# Changing a nanobody against a Fusobacterium KTSC domain, one mutant at a time

The target is a KTSC domain-containing protein from Fusobacterium, or one domain of it.

Target sequence: MDNIFLKNLDSELLKHLEYIPDKNILVVTFQNNNEYLYENVTSEIFETLKTAKSNPLYEYSYGKCFHRLIRSFPDVYIFHKIG

Starting nanobody, numbered straight along the chain: QVQLVESGGGLVQAGGSLRLSCAASGNFNDFDIVGWYRQTPGSQRELVATIIGRRSSYAGNTNYVDSVKGRFTISGDNAKNTVYLQMSSLKPEDTAVYYCNLDRLVRSSGGFDNYWGQGTQVTVSS

Structure prediction before any mutation:
């Protein structure tokens, strides 16, 4: 499967999402240009994040979706600061 | 540009062991993501194992597909620019062409550069 790159998100917190579906790896660039790599992000989880702007459960927000779905579980989504 | 060359494949009896090598033409970056894939004729390539970067010593940097857990180990040797797949307790269903794959972050443009090796055949006889 091809890697996915979402650039310049409509979000005050998140800038870019880069996803490797086969390896379950998500790289997040924040608006302050810090970069983090997250492991164990399945395609189902990524699709939920990708479609956050149409999801009332996350108040139509990429940032709230990311925080509630991924960042709140650091023992599941092992992360590394990479830039 | 990175070139990847696999080696170590061959014919082995069920229950046996092989070690595959993936040699890179240059140094690995700290957060390069290397994967071993396998493919049988008529099927899509499937991920077997991944390792992130050269830091093979920390526990969170490797992952495996369930069918190989406990039998296969992925590891790296940064001095040799090489990633290994140690395969043990081999089964006939492990018969496939094994490919090395690298995803490398491209900081200036974003996204990942992706590289594949040529593949190495593993055949497990019963």
């Amino acid at each position: 499967m091809d890697n996915i790159f979402l650039k310049n998100l409509d979000s005050e917190l998140l800038k870019h999402l880069e996803y490797i579906p086969d390896k379950n790896i998500l790289v997040v660039t924040f608006q302050n240009n810090n970069e983090y790599l997250y492991e164990n992000v399945t395609s189902e989880i990524f699709e939920t994040l990708k479609t956050a702007k149409s999801n009332p459960l996350y108040e139509y927000s990429y940032g709230k979706c990311f925080h509630r779905l991924i960042r709140s579980f650091p023992d599941v989504y092992i992360f590394h600061k990479i830039g | 540009q990175v070139q990847l060359v696999e080696s170590g494949g061959g014919l082995v009896q069920a229950g046996g062991s092989l070690r595959l090598s993936c040699a890179a033409s240059g140094n690995f970056n700290d957060f390069d993501i290397v994967g071993w894939y396998r493919q049988t004729p008529g099927s899509q390539r499937e991920l077997v194992a991944t390792i992130i970067g050269r830091r093979s010593s920390y526990a969170g940097n490797t992952n495996y597909v369930d069918s190989v857990k406990g039998r296969f180990t992925i590891s790296g040797d940064n001095a040799k620019n090489t990633v290994y797949l140690q395969m043990s307790s081999l089964k006939p269903e492990d018969t496939a062409v094994y490919y090395c794959n690298l995803d490398r972050l491209v900081r200036s443009s974003g996204g990942f550069d992706n590289y594949w090796g040529q593949g190495t055949q593993v055949t497990v006889s019963s």

Every structure and every outcome below was computed by a structure prediction model, which judged each sequence change by how the interface looked to it; nothing was measured.

1. What happens when I33, in the first binding loop (CDR1), becomes histidine, I33H? The mutant ranks far lower than the starting design, the first incumbent, which therefore stays. In the incumbent, I33 packs against the target's K23 and I25, and its backbone hydrogen-bonds to K23. With histidine, the model no longer settles on a trustworthy placement, so no new contacts can be read. A likely reason is that a polar ring, which may carry positive charge, is a poor neighbor for a lysine and an isoleucine.

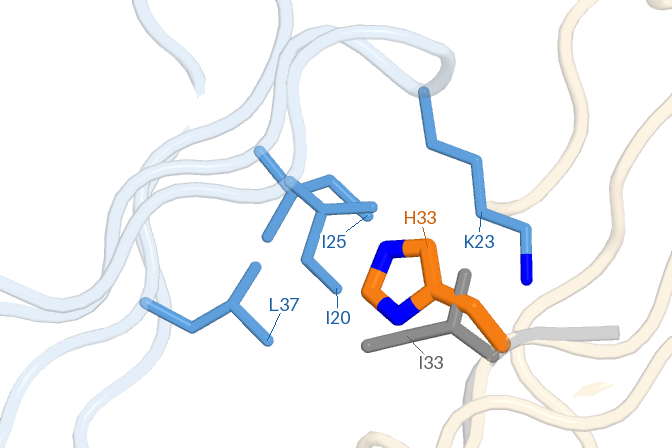
Close-up of I33H laid onto the earlier pose, with the old side chain gray, the new one orange, and the target's I20, K23, I25 and L37 blue. In every panel, a dashed line is a polar contact in that particular model; the text follows the consensus of the predictions, so the two can differ.

2. Can two polar residues of the long CDR3 loop be swapped together, N101I + D103Q? The pair is computed to be strongly unfavorable, and the incumbent stays. Before the change, the binder's N101 hydrogen-bonds to the target's K23, while D103 forms a salt bridge with K23, hydrogen-bonds to N3 and packs on I20. Afterwards the predicted placement is too uncertain to interpret. Both edits remove something that suits a lysine, a polar group in one case and a negative charge in the other, but this mutant cannot say which loss matters more.

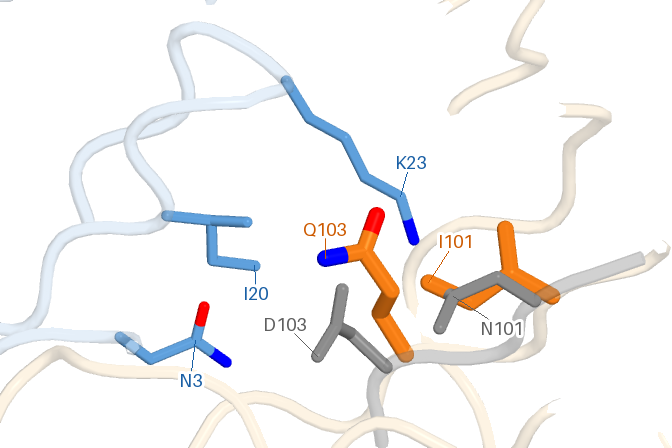
Close-up of N101I and D103Q laid onto the earlier pose, with the target's N3, I20 and K23.

3. Does F31, also in CDR1, accept one extra hydroxyl, F31Y? This mutant ranks far lower, so the incumbent is unchanged. The binder's F31 lies against the target's H80 and I82, a largely nonpolar contact. Tyrosine keeps the aromatic ring, yet the model loses confidence in where the binder sits. The added polar group may be unwelcome beside I82, though without a dependable pose that remains a guess.

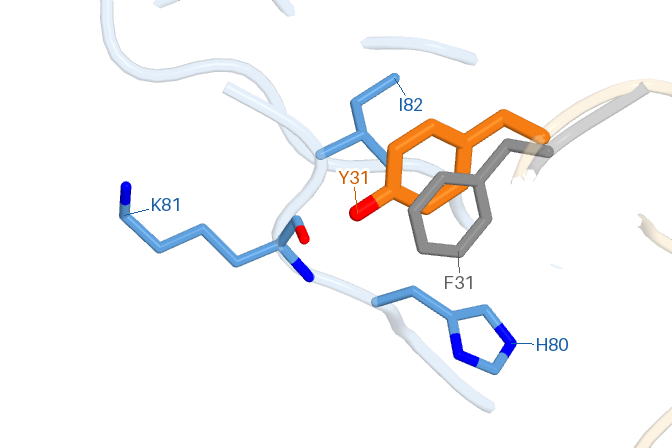
Close-up of F31Y laid onto the earlier pose, with the target's H80, K81 and I82.

4. What if the large aromatic F112, near the end of CDR3, shrinks to serine, F112S? The mutant ranks higher and becomes the new incumbent. F112 had packed on the target's E18, I20 and V27. S112 gives up that packing and instead hydrogen-bonds to N3 and E18, with its backbone also bonding to E18. Elsewhere, the binder's I52 now reaches the target's L37. A small polar side chain probably suits the polar N3 and charged E18 better than a greasy ring does.

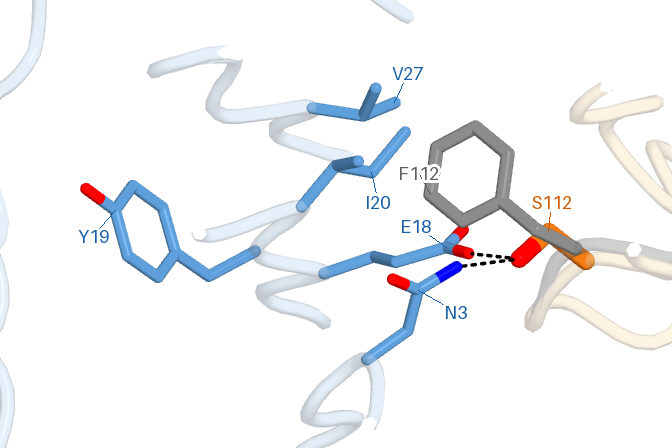
Close-up of F112S, with the target's N3, E18, Y19, I20 and V27.

5. Would a larger nonpolar residue do more at position 52, in CDR2, with I52F? It is computed to be far less favorable than isoleucine, and F112S remains the incumbent. There, the binder's I52 packs on the target's I25, L37 and E39. Phenylalanine is just as nonpolar, but the model finds no reliable pose for it. Since the polarity hardly changes, size is the likelier problem: the ring may be too bulky for this spot.

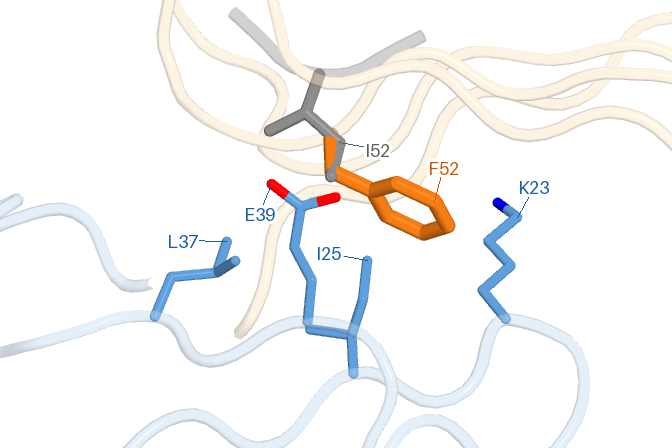
Close-up of I52F laid onto the earlier pose, with the target's K23, I25, L37 and E39.

6. How does the interface take one side chain removed and another made greasy, I33G + S112L? The double mutant falls far below the incumbent, which is kept. The binder's I33 had covered the target's K23, I25 and L37, and S112 had hydrogen-bonded to N3 and E18. Neither new residue can be placed with confidence. Glycine has no side chain to cover a nonpolar patch, and leucine cannot replace serine's side-chain hydrogen bonds, so either edit could be responsible.

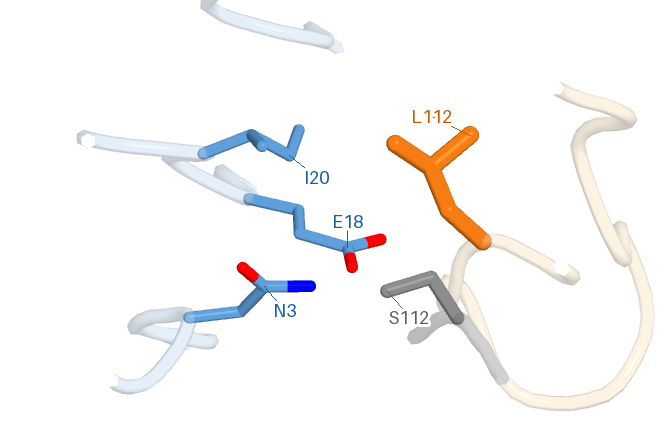
Close-up of S112L, with the target's N3, E18 and I20.

7. What do a tyrosine in CDR2 and an arginine in CDR3 do together, T50Y + S108R? The pair ranks higher and is carried forward as the new incumbent. T50 had touched only the target's K23; Y50 packs on K23, I25 and E39 and hydrogen-bonds to E39. S108 had no steady contact, whereas R108 makes a backbone hydrogen bond to E35. Some contacts disappear, including the I33 backbone bond to K23. Tyrosine's broad ring and hydroxyl fit this mixed surface, but the gain belongs to the pair, not to either edit alone.

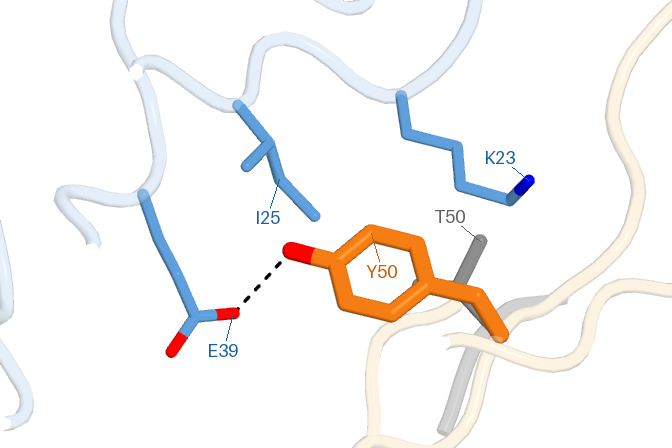
Close-up of T50Y, with the target's K23, I25 and E39.

8. Is there room for a long charged side chain at G35, at the end of CDR1, with G35R? The prediction is strongly unfavorable, and the incumbent stands. The binder's G35 comes only marginally close to the target's K23. Once arginine is there, the model offers no placement worth reading. Both bulk and charge could count against it, because arginine brings a positive charge toward a lysine that is already positive.

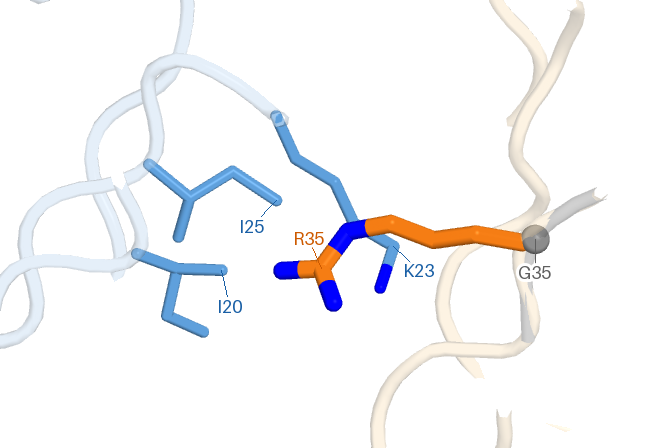
Close-up of G35R laid onto the earlier pose, with the target's I20, K23 and I25.

9. Could the CDR3 glycine G110 gain a grip as tyrosine, G110Y? It ranks about level with the incumbent, which is therefore retained. The binder's G110 has only fleeting contact with the target's F5 and H16, and Y110 has only fleeting contact with F5. An aromatic ring next to a phenylalanine sounds promising, but here it finds no firm packing, which fits the lack of change.

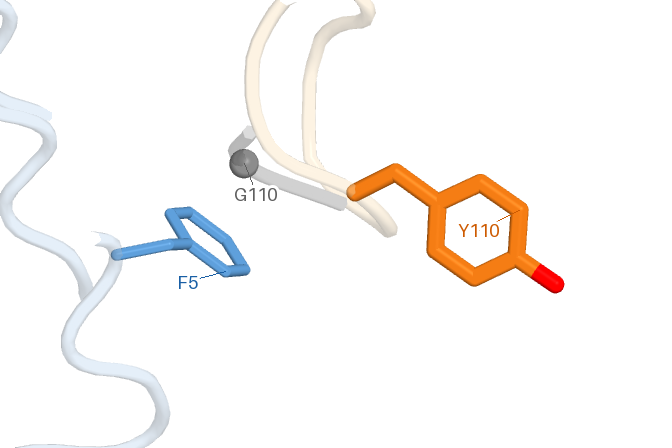
Close-up of G110Y with the old binder laid onto the new pose, beside the target's F5.

10. If the target's E18 is negative, does it prefer a positive partner, S112R? The mutant ranks lower, leaving the incumbent in place. R112 does form a salt bridge with E18, keeps a hydrogen bond to N3 and packs on N3, E18 and I20. What goes are the serine's side-chain and backbone hydrogen bonds to E18. Matching charge is evidently not enough in the model's view; the long side chain may simply be too large for this position.

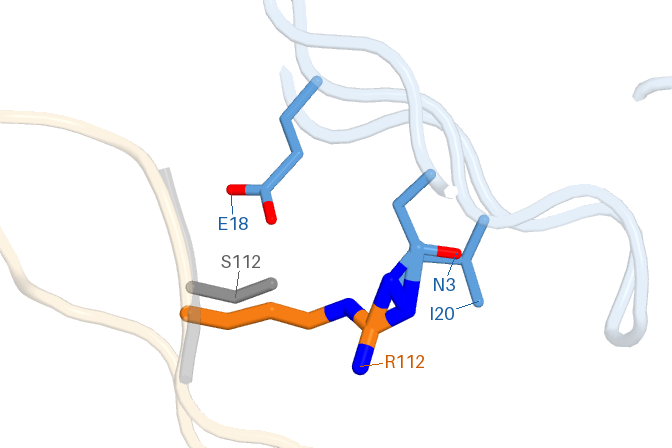
Close-up of S112R, with the target's N3, E18 and I20.

11. Can the aromatic residues at 31 and 50 be replaced together, F31M + Y50H? This pair also ranks lower, and the incumbent holds. M31 still packs on the target's I82, as F31 did. The visible change is at 50, where histidine keeps its contact with K23 but loses I25 and both the packing and the hydrogen bond to E39. The smaller ring covering less of the target is a plausible cause, though the methionine cannot be cleared.

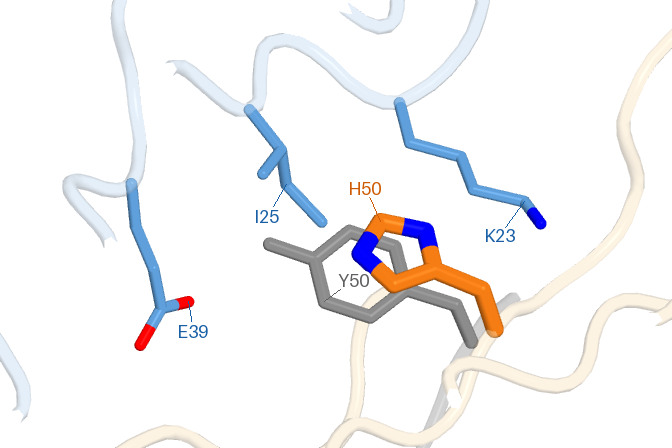
Close-up of Y50H, with the target's K23, I25 and E39.

12. What if CDR2 is trimmed slightly and a CDR3 arginine loses its charge, I52V + R107V? The result is computed to be unfavorable, so neither edit is adopted. V52 keeps the target's L37 but lets go of E39. R107 had packed on E35 and formed a salt bridge with it; V107 offers only a backbone hydrogen bond to E18. New contacts appear elsewhere, such as N63 bonding to E39, without rescuing the rank. Valine cannot pair with a negative charge, which probably contributes.

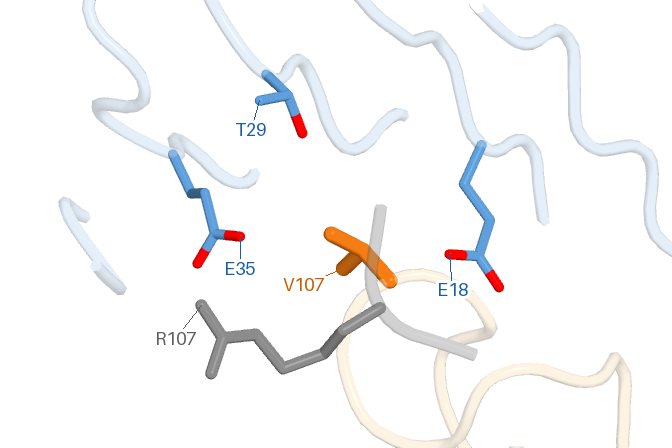
Close-up of R107V with the old binder laid onto the new pose, and the target's E18, T29 and E35.

13. Does position 108 need its arginine, or will a large aromatic serve, R108W? Tryptophan ranks lower, and arginine stays. The incumbent's R108 makes a backbone hydrogen bond to the target's E35; W108 has no steady contact with the target at all. A positive residue is a natural neighbor for a glutamate, while a mostly nonpolar ring has less to offer it. This edit stands alone, so the preference for arginine over tryptophan is clean.

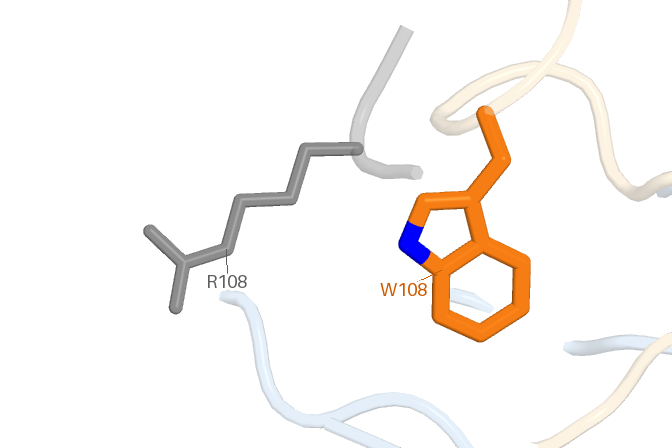
Close-up of R108W with the old binder laid onto the new pose, where no target residue is close enough to be drawn.

14. What does removing a small side chain from CDR3 do, S109G? The mutant ranks higher and becomes the incumbent. The contacts offer little explanation. S109 only grazes the target's F5, K7 and H16, and G109 only grazes K7, H16 and T29. Away from the edit, the binder's Y37 now packs on K23. The serine had no hydrogen bond to lose, which may explain why removing it costs nothing, but not why the rank improves.

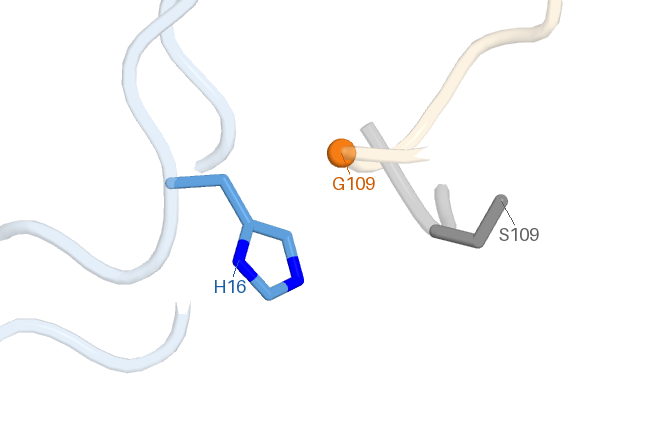
Close-up of S109G, with the target's H16.

15. Would leucine at 107 do better than a charged residue, again with the CDR2 trim, I52V + R107L? This pair ranks far lower, and the incumbent remains. R107 had held the target's E35 through a salt bridge and packing, and I82 through packing and a hydrogen bond to its backbone. L107 packs on F5 instead. V52 again keeps L37 and loses E39. Losing the positive charge opposite E35 is the likeliest cost, though I52V came along in both tests of this position.

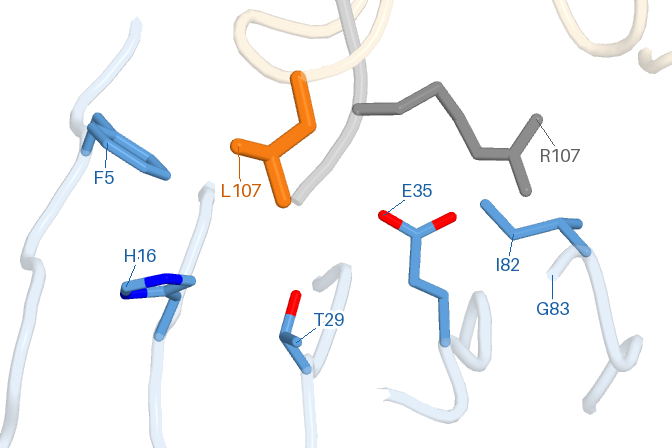
Close-up of R107L, with the target's F5, H16, T29, E35, I82 and G83.

16. Can a residue that does not touch the target matter, as in G53I in CDR2? The mutant ranks higher and takes over as incumbent. Neither G53 nor I53 has a steady contact with the target. The differences lie elsewhere: the binder's I33 now packs on L37, and R108 packs on E35. The effect may therefore be indirect, but the contacts do not show how it arises.

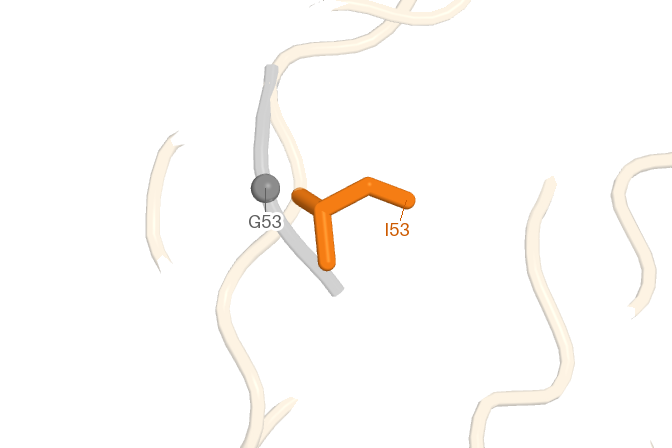
Close-up of G53I, where no target residue is close enough to be drawn.

17. Does a stiffer CDR3 with a slightly larger polar residue work, G109P + S112N? It ranks lower, and the incumbent stays. P109 gains packing on the target's F5 and K7, and N112 keeps its hydrogen bond to N3 and its backbone bond to E18. However, the side-chain bond to E18 goes, as do I33's contact with L37, R107's bond to the backbone of I82 and R108's to the backbone of N33. Local gains seem to be outweighed by losses elsewhere, and the two edits cannot be separated.

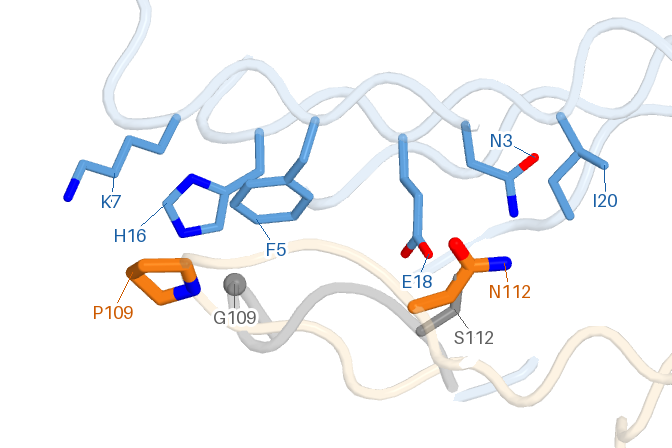
Close-up of G109P and S112N, with the target's N3, F5, K7, H16, E18 and I20.

18. How much depends on the negative charge at 103, tested alone with D103Q? A great deal: the mutant ranks far lower and is not kept. Q103 still hydrogen-bonds to the target's K23, but the salt bridge is gone, along with the bond to N3 and the packing on I20. The whole pose shifts, and F31 and I33 lose nonpolar contacts. Glutamine is polar but uncharged, so the missing charge opposite lysine is the natural suspect.

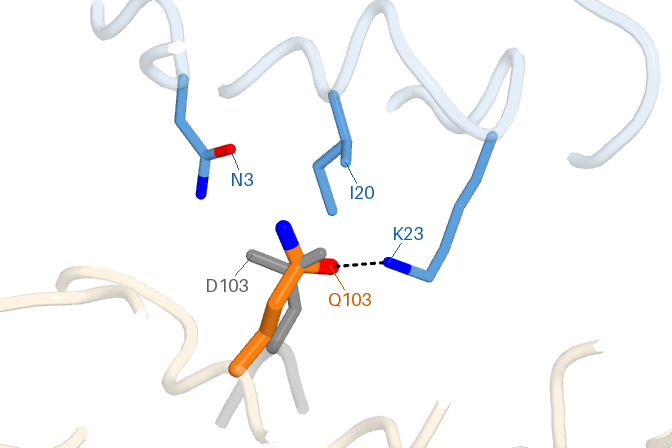
Close-up of D103Q, with the target's N3, I20 and K23.

The best design overall is the G53I mutant, which also carries F112S, T50Y, S108R and S109G. It ranks far higher than the starting nanobody, and its predicted interface is confident.

Final sequence: QVQLVESGGGLVQAGGSLRLSCAASGNFNDFDIVGWYRQTPGSQRELVAYIIIRRSSYAGNTNYVDSVKGRFTISGDNAKNTVYLQMSSLKPEDTAVYYCNLDRLVRRGGGSDNYWGQGTQVTVSS

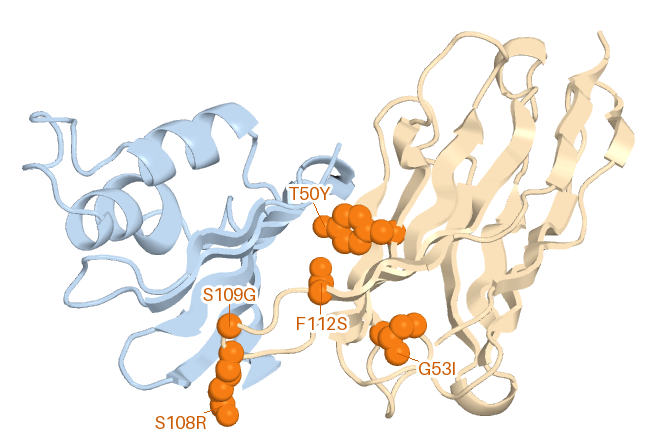
The whole final complex, with the target pale blue, the binder pale orange, and the side chains that differ from the start as orange spheres.

What does this target want from a binder? The predictions favor matching its charges first. K23 calls for a negative partner, and the binder's D103 fills that role; glutamine there is strongly disfavored. The target's E35 favors positive residues: R107 pairs with it, as does R108 in the final design. Arginine beats tryptophan at 108, while the case for arginine at 107 is slightly weaker because I52V accompanied both replacements.

The nonpolar contacts need close fitting. I33 covers K23, I25 and L37, and histidine is a poor substitute. I52 serves L37 and E39, where phenylalanine appears too large. F31 rests on I82 and does not tolerate tyrosine. At 50, tyrosine spans K23, I25 and E39, although its support comes only from paired edits.

Near N3 and E18, position 112 favors a small polar side chain. Serine outranks both phenylalanine and arginine in single edits; leucine and asparagine fared poorly only in company. Glycine is worth keeping at 35, where arginine is strongly disfavored, and it outranks serine at 109. Isoleucine at 53 helps for reasons the contacts leave open.

What to avoid, then, is bulk where the fit is close, lost charge opposite K23 or E35, and the assumption that more contact at one position means a better interface. Whether any of these nanobodies really binds remains unknown.